Mutating a nanobody against DivIVA

The starting design is a 121-residue nanobody, modelled against the cell division protein DivIVA from Aeromicrobium. All three of its binding loops (CDRs) and part of its framework lie against a largely helical patch of the target. The structures and binding effects described here all come from computation, and none has been measured.

Target sequence: MTTVPTPLFSMVRWREGYKAEEVDVFLAEVQRALAGRLPDHALAERIRSAVFTPVRLRPGYDMQQVDDHLDELHLLASQGHPRT

Starting nanobody: DVQLVESGGGLVQAGGSLRLSCAASGFTGGFPLMYWGRQAPGKGREWVSGILRSNGLTAYASSVKGRFTISRDNAKNTLYLQMNNLKPEDTALYYCARVRIGSRRGSTIYWGQGTQVTVSS

Co-folded model of the target and the binder:
Amino acid sequence: MTTVPTPLFSMVRWREGYKAEEVDVFLAEVQRALAGRLPDHALAERIRSAVFTPVRLRPGYDMQQVDDHLDELHLLASQGHPRT
Amino acid sequence: DVQLVESGGGLVQAGGSLRLSCAASGFTGGFPLMYWGRQAPGKGREWVSGILRSNGLTAYASSVKGRFTISRDNAKNTLYLQMNNLKPEDTALYYCARVRIGSRRGSTIYWGQGTQVTVSS
Repeated sequence: MTTVPTPLFSMVRWREGYKAEEVDVFLAEVQRALAGRLPDHALAERIRSAVFTPVRLRPGYDMQQVDDHLDELHLLASQGHPRT
Repeated sequence: DVQLVESGGGLVQAGGSLRLSCAASGFTGGFPLMYWGRQAPGKGREWVSGILRSNGLTAYASSVKGRFTISRDNAKNTLYLQMNNLKPEDTALYYCARVRIGSRRGSTIYWGQGTQVTVSS
């Protein structure tokens, strides 16, 4: 079973970032769902429509880094997890 | 204004090849994720292939894997779909899409008008 590694997101403080706890919970859910090999269009839609709480007077994840990772997960959900 | 214009469709015999193009205009940055989709008469939309801008990772629906090749020319803002060994079931309106995931402001999908591909037996 091939898994997609979650990158180490940079923390930001003096600009808006995503609430790290929400991102972590969502990505754990996505990782479990991506275990299947078949296309999962419902998962792809959940990834596209995900919304996270912005934070800025406390550390949060860099928004661009999270969004870039979601793009990759969306592509993989659309195809399924290929072995080859 | 963002525009996606597909071209390269047409009538082709089974076993033949076509190359589709999707020219993108009216944007100042690239979208990280681009797709080809298709819709056959009387059927829903079907995802066909995608390519990630950042590393060029490609993905294909099982129905086209090994026959279709997606590619992108970032300098020309153009997405391509090389379709080989075409079959009558490949007959559809083919369209490209750009996906922008933005989890603060919502995600946006931009769609082209499509180009018709008809494969005769």

Residues are numbered sequentially along each chain, without an antibody scheme. The binder's L33 and Y35 in CDR1, and L52, L57 and A59 in CDR2, line the target stretch from D71 to Q79, joined by framework residues W47 and Y60. CDR3 rests I101 on the same helix and reaches target R48, Y18, E16 and M63. Every mutation is in the binder, and each mutant is built on and compared with the template, the best design so far.

We begin with Y35T+G102R. Y35 hydrogen-bonds to target H74 and S78 and lies against H74 and L75, while G102 grazes target Y18 and D67. Modelled against the target, this mutant shows a loss in affinity. It cannot be placed reliably, so its contacts are unknown. Threonine is probably too short to replace the tyrosine, and arginine needs far more room than glycine, but either change could be responsible.

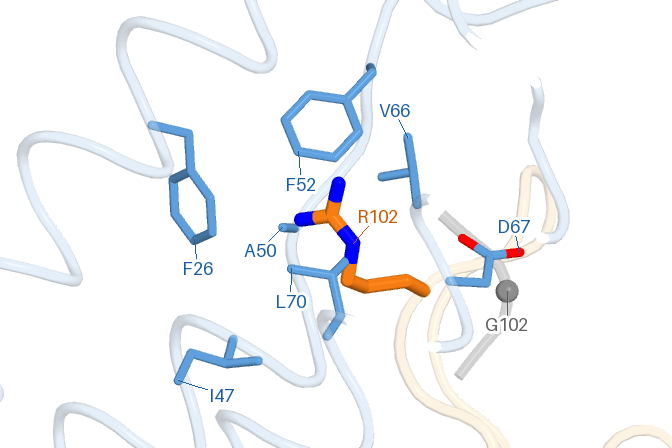
G102R is overlaid on the template's pose near target F52, D67 and L70, with the old side chain gray, the new one orange and target residues blue. In every panel, a dashed line is a polar contact in that particular model; a bond that most other predictions lack is treated as absent in the text.

Y35A changes the tyrosine alone, removing the ring and hydroxyl that meet target H74, L75 and S78. Predicted binding is worse than the template's. Again no dependable structure emerges, but this time the loss belongs to one position. Tyrosine offers both a broad surface and a hydrogen-bonding tip, and a small side chain probably replaces neither.

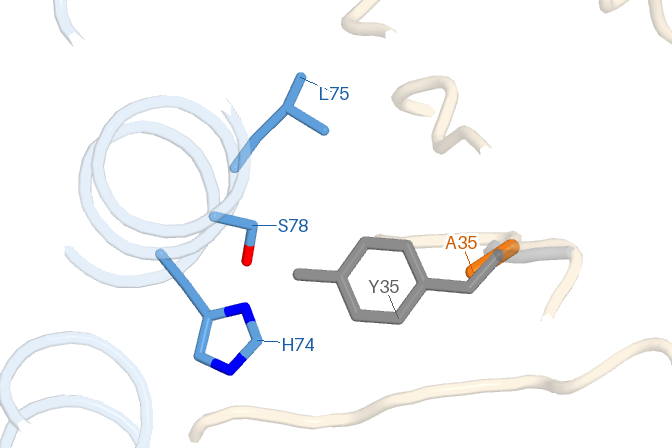
Y35A is overlaid on the template's pose beside target H74, L75 and S78.

P32H+G50V alters two marginal contacts, P32 with target D71 and G50 with target L75. The model says the pair weakens the interface. It offers no trustworthy arrangement to explain why. Both replacements are larger, and a light contact does not always mean there is spare room.

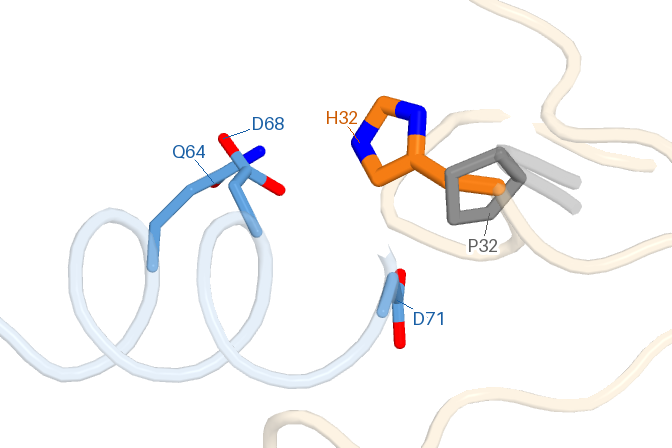
P32H is shown with target Q64, D68 and D71.

L52Q puts an amide in place of a leucine that rests against target D71 and E72. Modelling suggests that the binder loses affinity. The glutamine's contacts are unresolved. A polar group might seem a natural partner for two acids, but acidic residues also have carbon surfaces, which leucine may cover better.

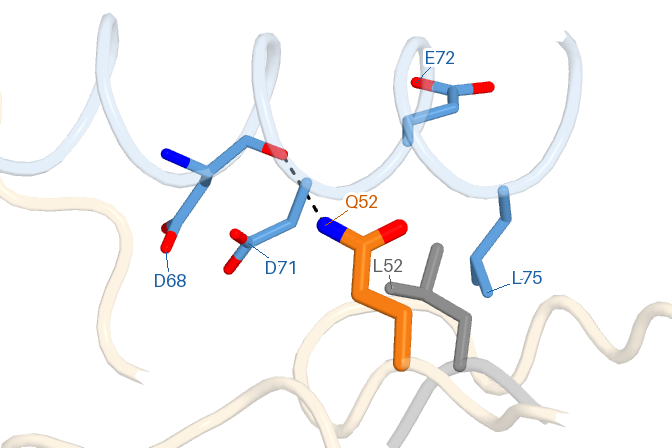
L52Q is shown with target D71, E72 and L75.

Next is A59Y+I101K. A59 touches target L75 and Q79, and I101 sits among target R48, L70, D71 and H74. Judged against the template, the mutant's predicted hold is looser. With its placement uncertain, we can only infer that tyrosine crowds the helix, or that lysine fits poorly beside the target's nonpolar L70 and positive R48.

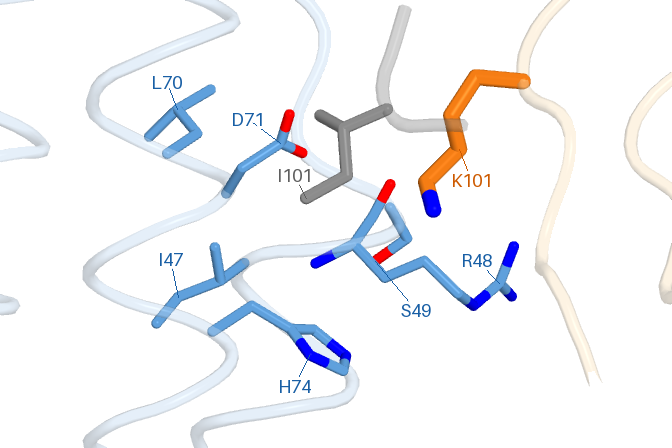
I101K is overlaid on the template's pose among target R48, L70, D71 and H74.

A59Y+R104V makes the same change beside target L75 and Q79, and also replaces the arginine that forms a salt bridge with target E16 and leans on M63. The pair is expected to leave the binder binding less tightly. No clear binding geometry results. Valine cannot form the salt bridge, although that cost is entangled with the effect of the tyrosine.

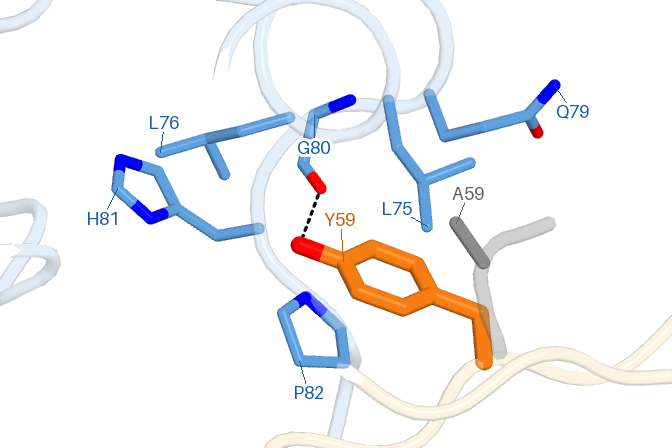
A59Y is shown with target L75, L76, Q79 and G80.

G50R installs a long, charged side chain where glycine only brushes target L75. The computed result is a loss in affinity. The model cannot settle on a complex, but arginine plausibly lacks room here, and a leucine neighbour offers its charge nothing.

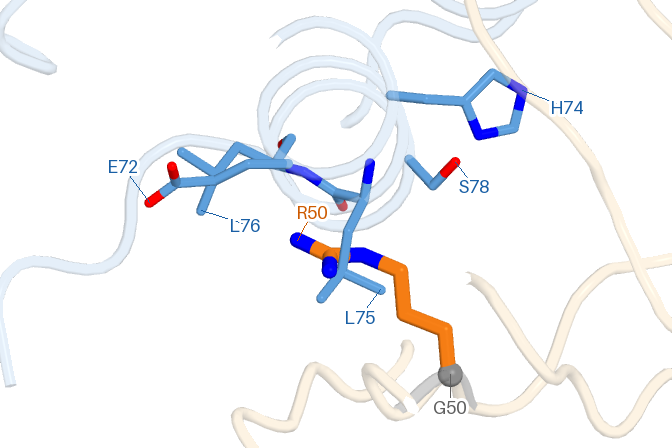
G50R is overlaid on the template's pose near target H74, L75 and S78.

G50V+I51L makes nonpolar changes at two neighbours, each in faint contact with target L75. Predicted binding is poorer than the template's. The new contacts cannot be read with confidence. G50V has now appeared in two weaker mutants, which fits a need for glycine's small size or backbone freedom, though valine is not tested alone.

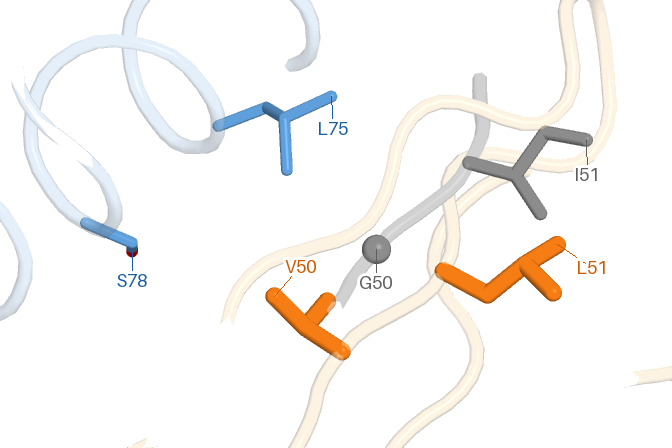
G50V+I51L is shown with target L75 and S78.

L57F exchanges a leucine lying against target E72 and L75 for an aromatic residue. According to the model, this weakens the interface. There is no reliable view of where the ring goes. Since both residues are hydrophobic, size or shape is the likelier problem.

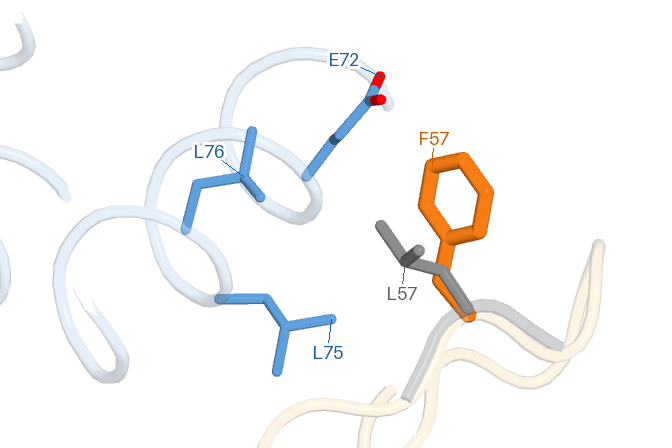
L57F is overlaid on the template's pose beside target E72, L75 and L76.

L52R+L57I changes both CDR2 leucines, the first touching target D71 and E72 and the second target E72 and L75. Modelling suggests a drop in affinity. The complex is too uncertain to show whether arginine reaches either acid. Together with L52Q and L57F, the result suggests that leucine's fit matters more here than an opposite charge.

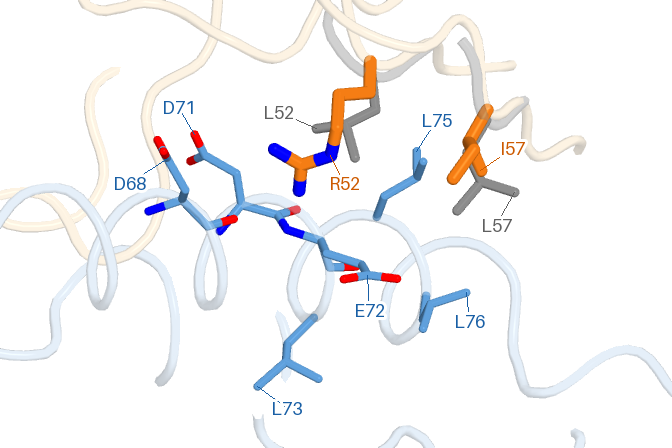
L52R+L57I is overlaid on the template's pose near target D71, E72 and L75.

In G50M+S103V, the glycine at the edge of target L75 changes along with S103, which touches target Y18 and hydrogen-bonds to it through its own backbone. Compared with the template, the modelled grip is looser. No credible placement is found. Methionine may crowd position 50, but the branched valine could equally disturb CDR3.

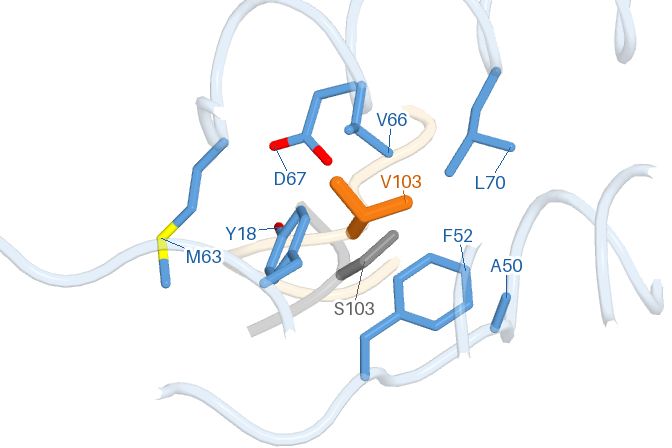
S103V is overlaid on the template's pose among target Y18, F52, M63 and D67.

A59Y now comes alone, enlarging the alanine that meets target L75 and Q79. The prediction is that it leaves the binder less tightly bound. Its contacts remain undetermined, but the tyrosine is enough to do harm, perhaps because the gap suits only a small group. The earlier pairs containing it therefore tell us little about I101K or R104V.

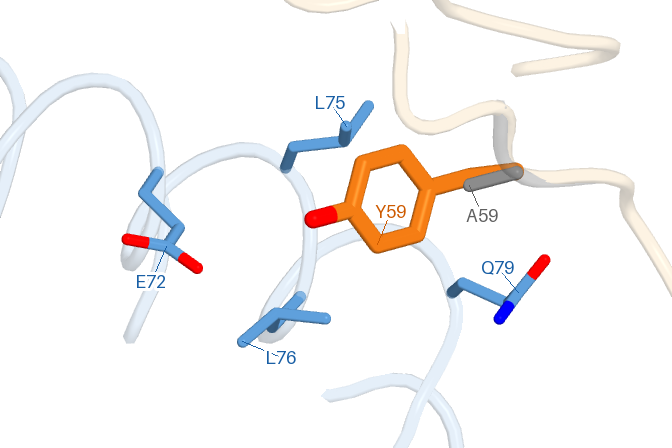
A59Y is overlaid on the template's pose beside target E72, L75 and Q79.

P32N, still made on the starting design, replaces the proline that skims target D71. Modelled against the target, this mutant shows a large gain in affinity and becomes the template. N32 rests against D71 and hydrogen-bonds to it. Elsewhere, binder L52 gains contact with target L75, and binder S103 meets target V51 and bonds to the backbone of F52, while binder I101 loses target D71. Asparagine can donate a hydrogen bond to the acid, which proline cannot, and removing the rigid ring may also let the loops settle.

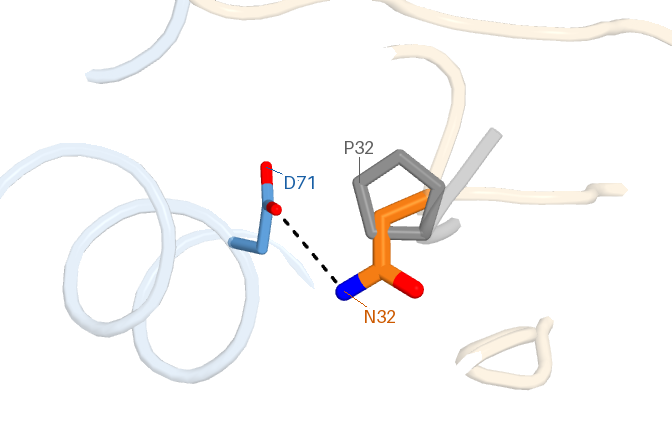
P32N is shown with target D71.

L33K puts a positive charge next door, where leucine lies against target D71 and H74. Predicted binding is far worse than that of the new template. The mutant has no well-defined position on the target. As at binder position 52, a nearby acid seems insufficient reason to trade a nonpolar contact for a charge.

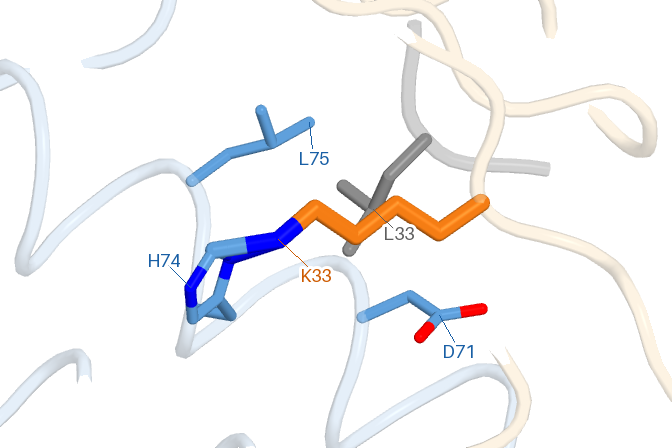
L33K is shown with target D71, H74 and L75.

S103A+S107W replaces two CDR3 serines. S103 touches target V51 and hydrogen-bonds to Y18 and the F52 backbone, while S107 lies against target R48 and bonds to its backbone and side chain. The model says the pair greatly weakens the interface. No firm contacts are available to explain it, though losing both hydroxyls may be costly in this template's loop.

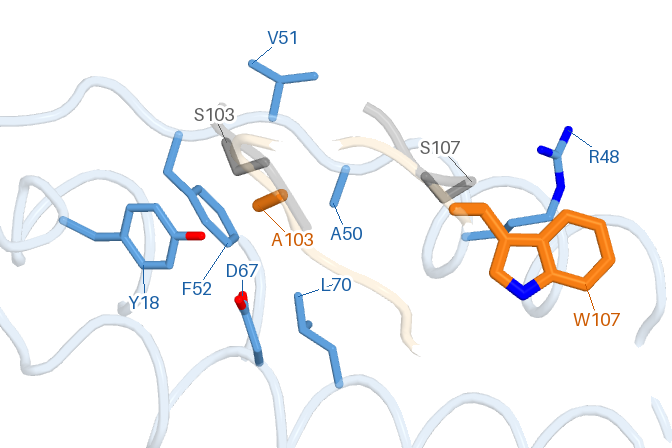
S103A+S107W is shown with target Y18, R48, V51 and F52.

L33I+G102S reshapes the leucine on target D71 and H74 and adds a small polar side chain where glycine grazes target Y18 and D67. Modelling suggests that the binder gains affinity, and both mutations join the template. I33 keeps the same partners, S102 hydrogen-bonds to target D67, and the backbone of binder R104 gains a bond to target Y18. Serine may help organize CDR3 while isoleucine preserves the nonpolar contact, but the credit cannot be divided.

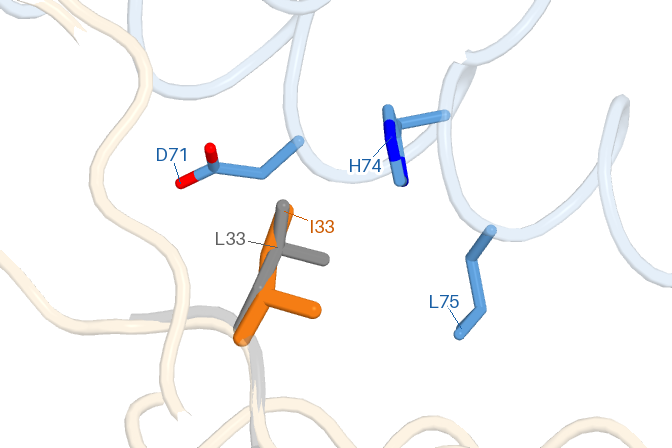
L33I is shown with target D71, H74 and L75.

S103E+T108N changes the serine that meets target Y18, V51 and F52, along with a threonine just within reach of target R48. Against the template, the predicted hold is much looser. E103 is left with only a glancing contact to target D67, and N108 remains marginal. Binder S107 gains a backbone bond to target R48, but S102 loses its bond to target D67, and R104 loses both its bond to target Y18 and its contact with M63. A likely explanation is that glutamate is too large for the site and is repelled by D67, dislodging the loop.

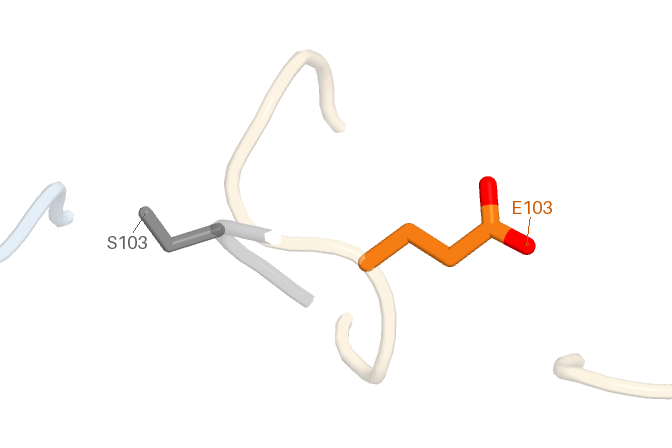
S103E is shown with the old binder overlaid on the new pose and no target residue close enough to draw.

A59L+I101S enlarges the alanine on target L75 and Q79 and shrinks the isoleucine among target R48, L70 and H74. This is expected to leave the binder binding far less tightly. L59 adds target L76 to its contacts, but S101 merely brushes target D71, and the binder shifts. Its N32 gains contact with target D71, and its R105 finds a salt bridge to target D67 and touches L70. Meanwhile binder S102 loses its bond to D67, and S103 no longer rests on target Y18 and V51. The new contacts apparently cannot make up for a lost hydrophobic anchor, crowding at position 59, or both.

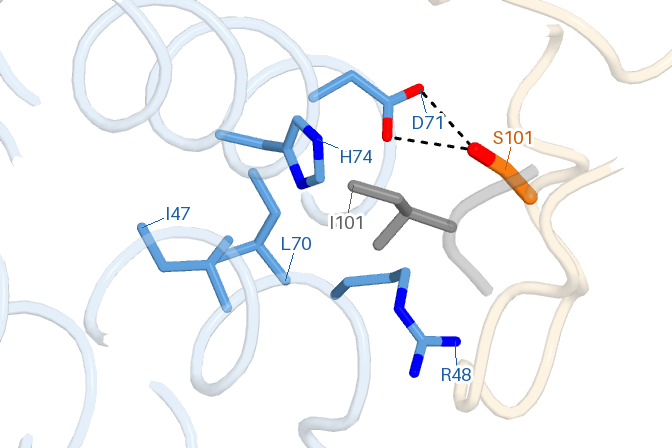
I101S is shown with target R48, L70, D71 and H74.

S103A+S107W returns, now on the template carrying L33I+G102S. Here S103 touches target Y18 and V51 and bonds to Y18 and the F52 backbone, and S107 touches target R48 and bonds to its backbone. The computed result is a gain in affinity, and the pair is kept. A103 nestles against target Y18, V51 and F52, while its backbone bonds to Y18, D67 and the F52 backbone. W107 covers target R48 and S49. Binder R104 gains contact with target P54, although S102 loses its bond to target D67. Alanine may let the backbone approach closely, and tryptophan offers arginine a broad face. Because this same pair was predicted to be far worse before, its benefit evidently depends on L33I, G102S or both, perhaps through the shape of CDR3.

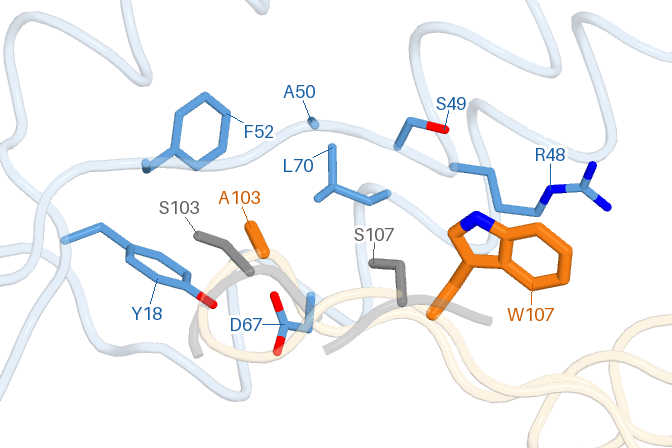
S103A+S107W is shown with target Y18, R48, S49, F52 and D67.

The best design overall is P32N+L33I+G102S+S103A+S107W. It is predicted to bind far better than the starting nanobody, and its interface is modelled with confidence.

Final nanobody: DVQLVESGGGLVQAGGSLRLSCAASGFTGGFNIMYWGRQAPGKGREWVSGILRSNGLTAYASSVKGRFTISRDNAKNTLYLQMNNLKPEDTALYYCARVRISARRGWTIYWGQGTQVTVSS

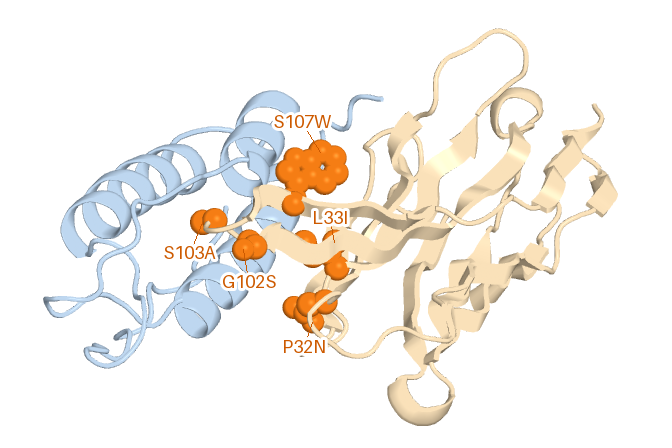
The whole final complex is shown with the target pale blue, the binder pale orange and the side chains that differ from the start as orange spheres.

Along the target's D71 to Q79 stretch, the predictions favor a close nonpolar fit bordered by hydrogen bonds. The binder's N32 bonds to target D71, the one gain traced to a single mutation, and its Y35 and N55 bond to target H74 and E72 respectively. Between these, the favored binder residues are an aliphatic side chain at 33, leucines at 52 and 57, glycine at 50 and alanine at 59. Framework W47, Y60 and S62 extend the interface over target S78 to G80.

In CDR3, the predictions favor a hydrophobic I101 against target R48, L70 and H74, a small residue at 103 whose backbone can bond near target Y18 and F52, and R104 paired with target E16. A103 and W107 are favored as a pair, and only in the design that already has I33 and S102. The changes to avoid are shrinking binder Y35, adding bulk at 50, 57 or 59, and swapping nonpolar contacts for polar or charged ones just because a target acid is near. An acid at binder position 103 is probably best avoided too.